The target is methylmalonyl-CoA/ethylmalonyl-CoA epimerase from Paenibacillus.

Target sequence: MQAETNEFTFHHIGLACHSLAAEIEAHESLGYVIEGTPFHDPLQRINGIFMVNGPIRIELIEPAGEYSPVRNILTKGLKMYHQCFECTNIHKAISDLEAQGARVIVSPTPAVVFNGRTITFLMLRTLLIVELIQV

Starting minibinder: GDEEFDEEFEEAVEEAEEEFDEIWDEYVEQEEQLAKELEELIERGASPEEINKILRKFWDAFFAAFDKYDEIFEDVFEFYEERRRRRRRR

Predicted structure:
Amino acid sequence: MQAETNEFTFHHIGLACHSLAAEIEAHESLGYVIEGTPFHDPLQRINGIFMVNGPIRIELIEPAGEYSPVRNILTKGLKMYHQCFECTNIHKAISDLEAQGARVIVSPTPAVVFNGRTITFLMLRTLLIVELIQV
Amino acid sequence: GDEEFDEEFEEAVEEAEEEFDEIWDEYVEQEEQLAKELEELIERGASPEEINKILRKFWDAFFAAFDKYDEIFEDVFEFYEERRRRRRRR
């Protein structure tokens, strides 16, 4: 077990959309380029793709099916709804953030897009939704 | 005066914060139960469909709690704006 200081490294901003194709076209107009290939996560019921523009990486996310939780985000009119960071020790990161008032949204679970690496979602006291990826 | 308004607003905010804590305390209990279920599913190699059902429950519980939080916050904001507008009209 590593007991080092837990460091957060920015990974991406999550962006909900009704259609990947339409959103990709819109972001290409702003200079974004696709990074990697489209993916499907049957656990989250989403389809996604990454795009980059300089240091900025976005994860475009569309619902895959009627019961995708991304539909709730879209119903509220939200687009950029979370930031994602890699962390050295996800359980310690959760504990540290909870001590600062964060609330867990989704407990640690494997993520297909990250080859089974563990992720979690929290809401900070300031209402920012944060995704963490276990390095 | 303005001092009385400030005190009334501060009390409303404090009451809302207590309600907020109660809502999220209830949510934490739900989340803890779901976390146990998810852990068991992952441990036994459950299918993506089974895991998806639990992940949806996490998000459903979160949105239900968040909707209650939004309602409380909107009530406090409306209280503040109504009182502020009335004082400015004088």

All structures and binding effects described here are computed, and would need experiments to confirm them.

## Mutant 1: Leu38Tyr + Trp59Leu

With Leu38Tyr + Trp59Leu, predicted binding is weaker than for the starting design, which remains the running best. The binder's Trp59, on helix 2, lies against target Pro69, Ile105, Val106 and Phe121, while Leu38, on helix 1, only grazes target residues 107 to 109. The mutant cannot be placed reliably. Leucine may be too small to replace the indole, though the tyrosine could also be responsible.

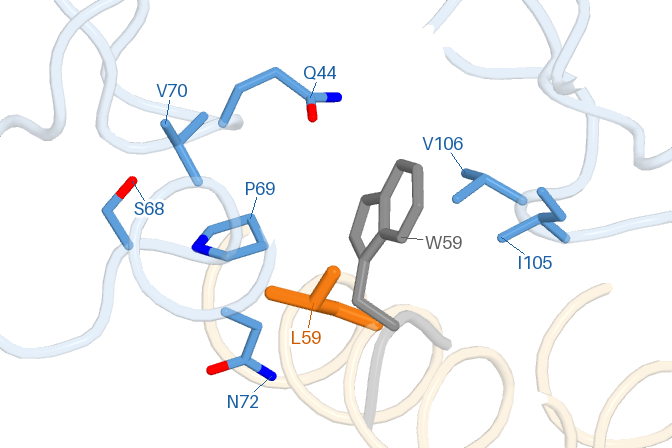
Trp59Leu laid onto the earlier pose near target Pro69, Ile105 and Val106, with the old side chain gray, the new one orange and target residues blue. These views use one predicted model apiece and draw its polar contacts as dashes; the text goes by what most predictions agree on, which may be fewer bonds.

## Mutant 2: Phe62Leu

Phe62Leu makes the modelled interaction weaker. The binder's Phe62, on helix 2, covers a hydrophobic strand surface formed by target Ile105, Met123 and Ile129. With leucine there is no dependable pose, which suggests that this patch needs a larger side chain.

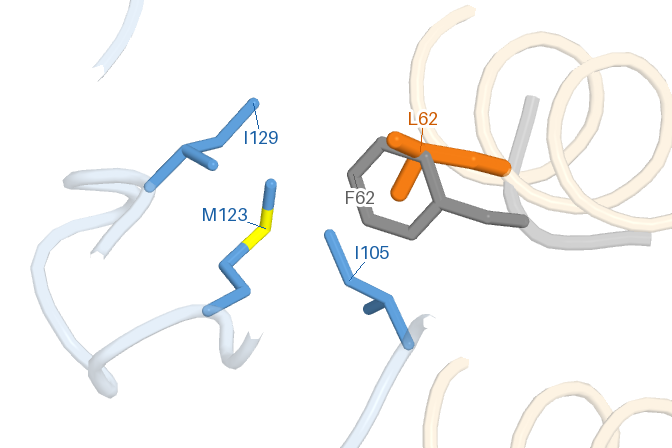
Phe62Leu beside target Ile105, Met123 and Ile129.

## Mutant 3: Ile42Thr

Ile42Thr is predicted to be damaging. Ile42, on the binder's helix 1, rests against target Pro110, and the mutant's position is uncertain. Threonine keeps the branching but is smaller and more polar, probably a poorer partner for a proline ring.

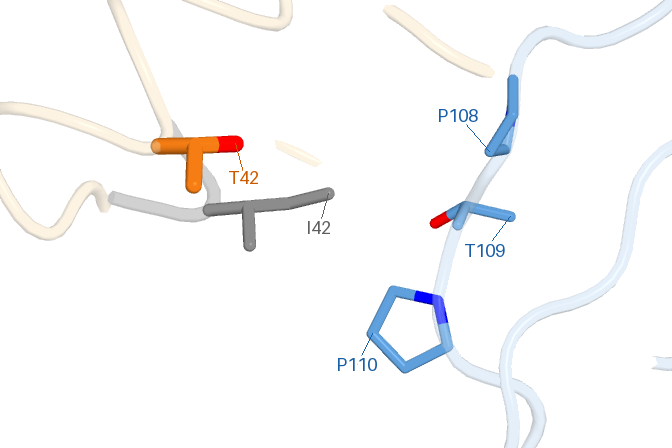
Ile42Thr near target Pro108, Thr109 and Pro110.

## Mutant 4: Ile51Trp + Asn52Ile + Leu55Phe + Phe58Thr

Predicted binding is weaker for Ile51Trp + Asn52Ile + Leu55Phe + Phe58Thr. In the running best, binder residues 51, 52 and 55 gather around target Leu43, with Asn52 hydrogen bonding to its backbone, and Phe58 lies along target residues 105 to 107. The changes add bulk at the first site and remove it at the second. No convincing pose emerges, and their effects cannot be separated.

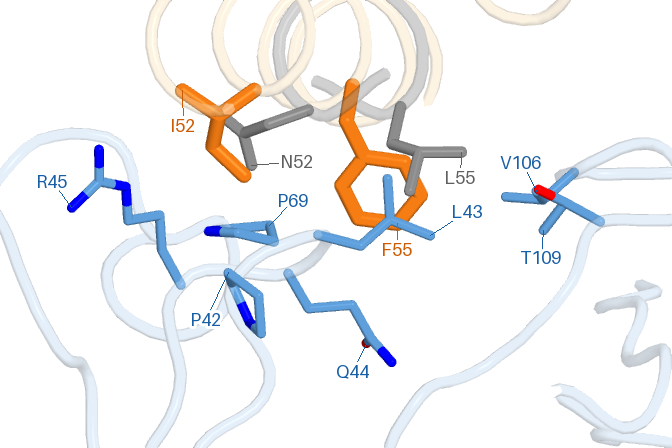
Asn52Ile and Leu55Phe near target Leu43, Arg45, Val106 and Thr109.

## Mutant 5: Glu31Asp + Phe63Tyr

The modelled interaction gets weaker with Glu31Asp + Phe63Tyr. The binder's Glu31 touches target Val104 and hydrogen bonds to Ser107, while Phe63 leans on the target helix at Asn72, Ile73 and Lys76. Aspartate may fall short of its partner, or the tyrosine hydroxyl may fit poorly, but there is no reliable pose to decide between them.

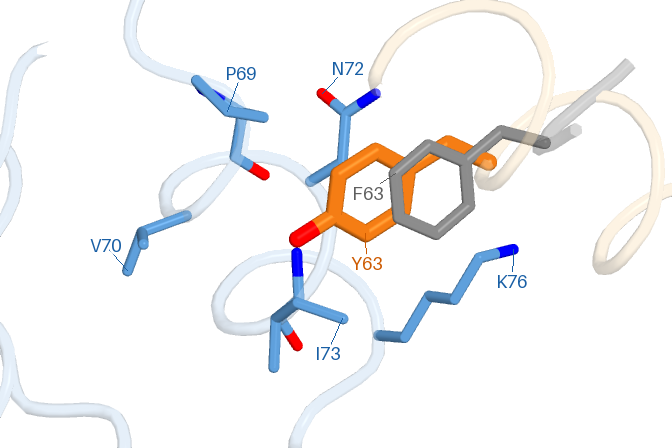
Phe63Tyr laid onto the earlier pose beside target Asn72, Ile73 and Lys76.

## Mutant 6: Glu31His

Glu31His is predicted to be advantageous and becomes the running best. The binder's residue 31 trades its hydrogen bond to target Ser107 for one to the Val104 backbone, and now packs against Ile105 as well as Val104. A ring that can both pack and hydrogen bond seems to suit this strand. Elsewhere, binder Leu38 settles against target Ser107, while Asp21 loses its salt bridge to target Arg103 and Tyr27 its bond to the Ile105 backbone.

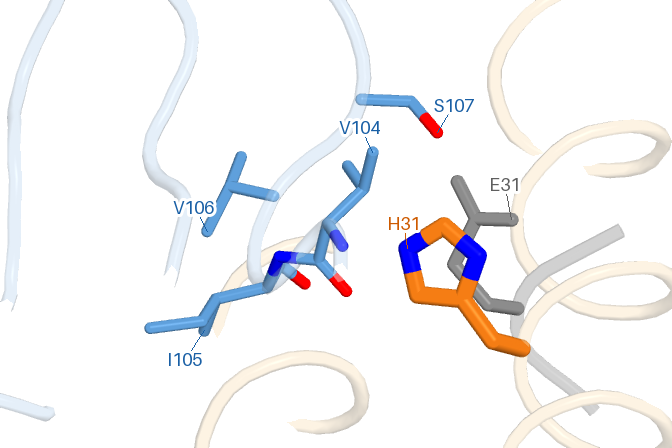
Glu31His alongside target Val104, Ile105, Val106 and Ser107.

## Mutant 7: Pro48Asp

Pro48Asp gives weaker predicted binding and is dropped. Pro48, early in the binder's helix 2, touches target Pro42 and Leu43, whereas aspartate keeps only Leu43. A charge beside this nonpolar loop plausibly costs more than is gained elsewhere, where binder Tyr27 recovers its bond to target Ile105 and Phe66 reaches target Lys76.

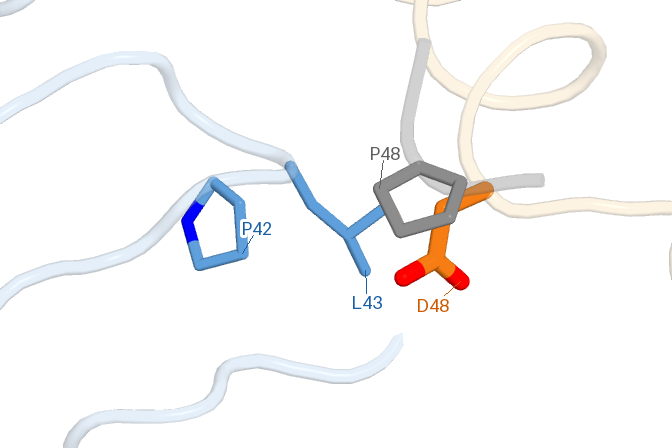
Pro48Asp next to target Pro42 and Leu43.

## Mutant 8: Leu55Ser

With Leu55Ser, the modelled interaction gets much weaker. The binder's Leu55 sits among target Leu43, Gln44 and Thr109, and the mutant has no well-defined pose. A small polar serine presumably leaves that space unfilled.

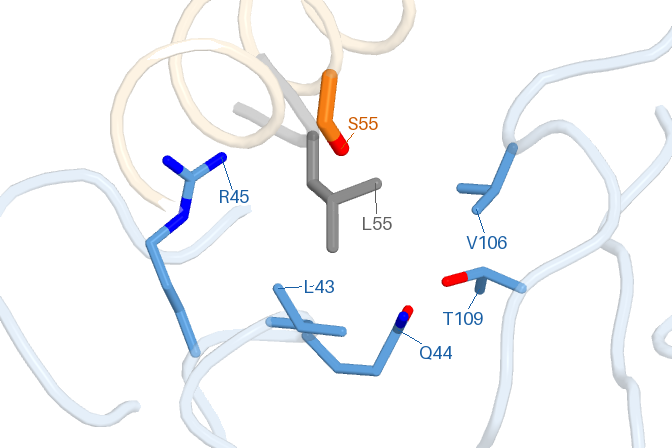
Leu55Ser among target Leu43, Gln44, Val106 and Thr109.

## Mutant 9: Tyr27Leu + Asn52Gly

Predicted binding is stronger with Tyr27Leu + Asn52Gly, the new running best. The binder's Leu27 gives up the tyrosine's hydrogen bond to the target Val104 backbone. Gly52 loses the bond to target Leu43 and only brushes Leu43 and Arg45. These losses do not explain the gain, which may come from the interface resettling: binder Phe20 meets target Met123, Asp25 pairs with target Arg103, and Ile42 reaches target Thr109, although binder His31 and Phe63 lose some packing.

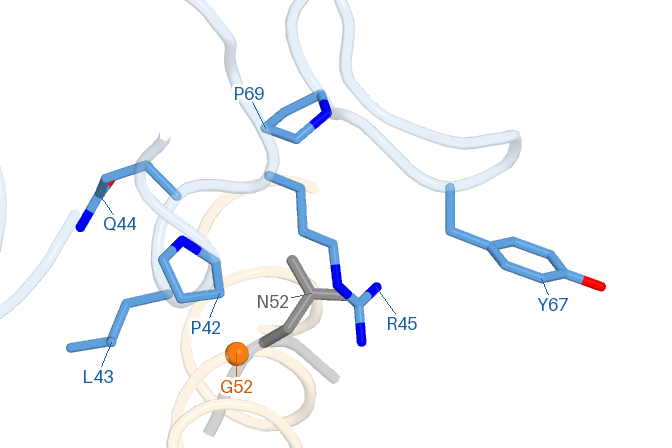
Asn52Gly near target Leu43, Gln44 and Arg45.

## Mutant 10: Leu38Arg + Lys53Glu

Leu38Arg + Lys53Glu is predicted to be severely damaging. In the running best, binder Leu38 packs against target Ser107, and Lys53 hardly reaches target Arg45. The mutant cannot be positioned with confidence. A long, charged arginine may be hard to accommodate at 38, but this pair does not isolate it.

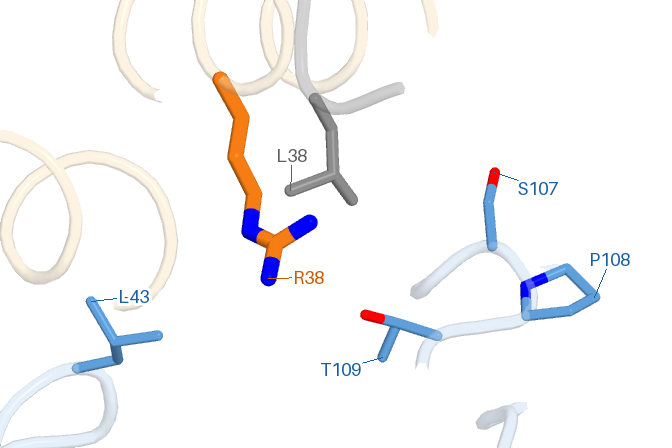
Leu38Arg near target Ser107, Pro108 and Thr109.

## Mutant 11: Phe58Leu

Predicted binding is much weaker after Phe58Leu. The binder's Phe58 lies along target Ile105, Val106 and Ser107, and leucine yields no trustworthy pose. It probably loses the ring's broad contact without offering anything in exchange.

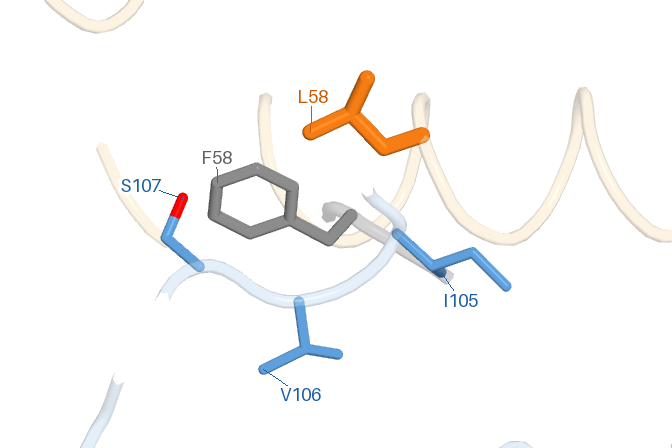
Phe58Leu beside target Ile105, Val106 and Ser107.

## Mutant 12: His31Phe

His31Phe is predicted to be tolerated, with no real gain, so histidine stays. The binder's Phe31 cannot keep the hydrogen bond to the target Val104 backbone, but packs against Ile105. Binder Trp24 also reaches that isoleucine, and Asp70 pairs with target Lys76. These additions appear to offset the lost bond.

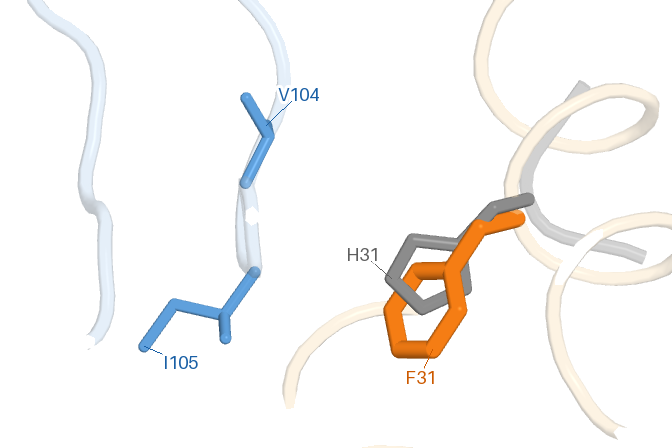
His31Phe beside target Val104 and Ile105.

## Mutant 13: Lys53Glu + Leu55Ile

The modelled interaction gets stronger with Lys53Glu + Leu55Ile, and both changes are carried forward. The binder's Glu53 forms a salt bridge with target Arg45, which lysine scarcely touched. Ile55 keeps leucine's contacts with target Leu43 and Thr109 and adds Val106. Either could account for the gain, and the result casts more suspicion on Arg38 in mutant 10.

Nearby, the backbone of binder Glu49 hydrogen bonds to target Arg45. Binder Arg56 now sits close to that like charge and loses its bonds to the backbone of target Tyr67 and Ser68, while Ile42 slips off target Thr109.

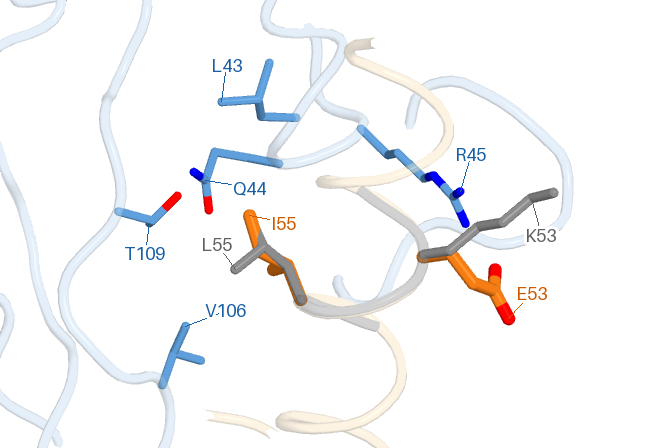
Lys53Glu and Leu55Ile near target Leu43, Arg45, Val106 and Thr109.

## Mutant 14: Leu27Tyr + Phe58Gln + Asp70Leu + Glu78Ala

Leu27Tyr + Phe58Gln + Asp70Leu + Glu78Ala is predicted to be advantageous and takes over as the running best. The binder's restored Tyr27 again hydrogen bonds to the target Val104 backbone. Gln58 gives up Ile105 on the target but keeps Val106, and bonds to both the backbone and side chain of Ser107, which leucine could not do. Binder Leu70 and Ala78 have no lasting target contact.

The new hydrogen bonds are a plausible source of the gain, though no change is isolated. Binder Ile42 also regains target Thr109, while Asp25, Pro48 and Phe62 lose contact with target Arg103, Leu43 and Ile129, respectively.

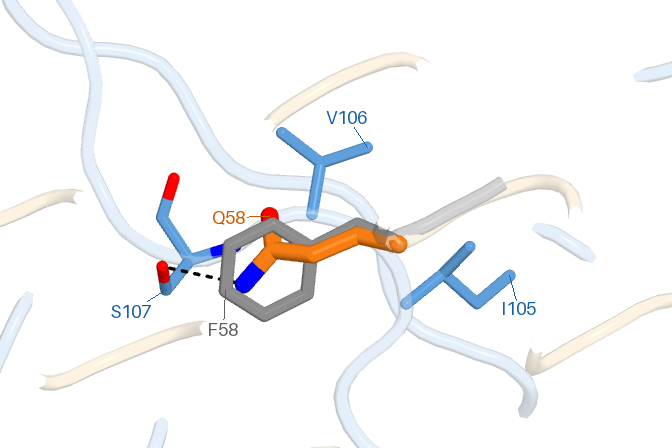
Phe58Gln alongside target Ile105, Val106 and Ser107.

## Mutant 15: Arg56Tyr + Phe62Trp

Arg56Tyr + Phe62Trp leaves predicted binding about the same and is not kept. The binder's Tyr56 removes the like charge near target Arg45 and adds Ser68 to its contacts with Tyr67 and Pro69. Binder Trp62 still covers target Ile105 and Met123 and extends to Ile129. Loss of the bond between the binder's Glu49 backbone and target Arg45 may cancel these apparent benefits.

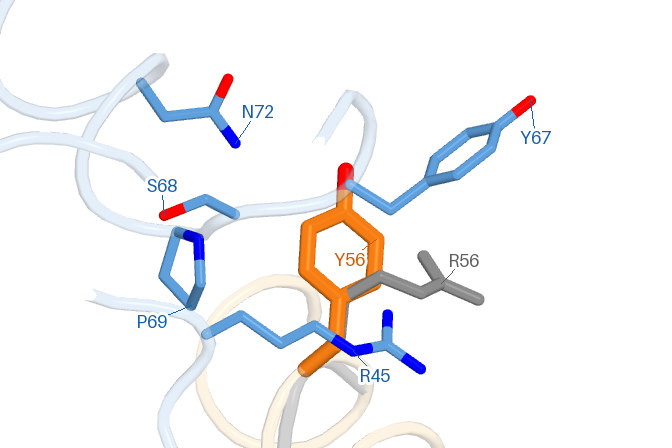
Arg56Tyr near target Arg45, Tyr67, Ser68 and Pro69.

## Mutant 16: Tyr27Leu + Glu53Arg

With Tyr27Leu + Glu53Arg, predicted binding is weaker, so the running best stands. The binder loses the bond from Tyr27 to target Val104, and both Glu53's salt bridge and Glu49's backbone bond to target Arg45. Binder Asp25 regains target Arg103, and Arg56 leaves Arg45 for the target's Tyr67 and Ser68 backbone, apparently without making up the difference. Since Leu27 was part of a predicted improvement in mutant 9, the charge reversal is the likelier cause, though this is not tested alone.

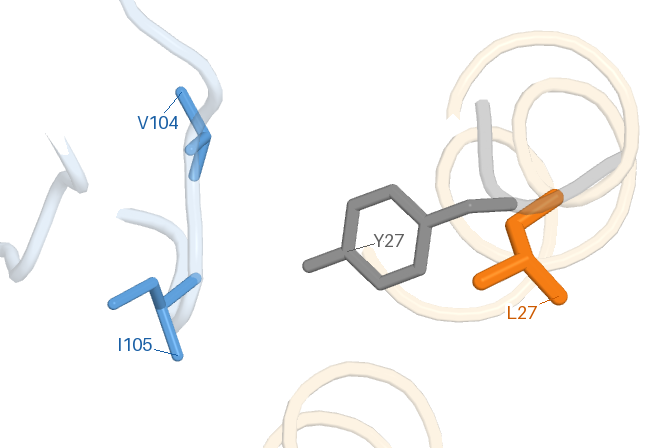
Tyr27Leu beside target Val104 and Ile105.

## What the target wants

The best design overall is mutant 14, with a confidently modelled interface and much stronger predicted binding than the start. It carries Glu31His + Asn52Gly + Lys53Glu + Leu55Ile + Phe58Gln + Asp70Leu + Glu78Ala.

Final sequence: GDEEFDEEFEEAVEEAEEEFDEIWDEYVEQHEQLAKELEELIERGASPEEIGEIIRKQWDAFFAAFDKYLEIFEDVFAFYEERRRRRRRR

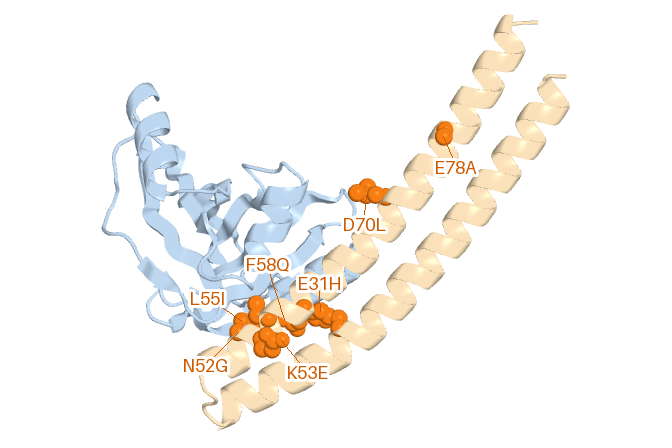
The final complex, with the target pale blue, the binder pale orange and side chains that differ from the start as orange spheres.

The predictions favor large aromatic side chains over the target's hydrophobic strands, with binder Trp59 and Phe62 at the center and Trp24 and Phe66 around target Met123. Binder Phe63 and Asp67 meet the neighboring target helix, the aspartate pairing with Lys76. Along target Val104 to Ser107, the best model uses hydrogen bonds from binder Tyr27, His31 and Gln58, although phenylalanine serves about as well at 31. Around target Leu43, Thr109 and Pro110, and the adjoining Pro42, nonpolar residues are favored at binder positions 42, 48, 51 and 55. An acidic residue at 53 appears to suit target Arg45.

The clearest things to avoid, by these predictions, are serine at binder position 55, leucine at 58 or 62, threonine at 42 and aspartate at 48. Larger residues at 38, leucine at 59 and arginine at 53 are also suspect, but they appear only alongside other changes.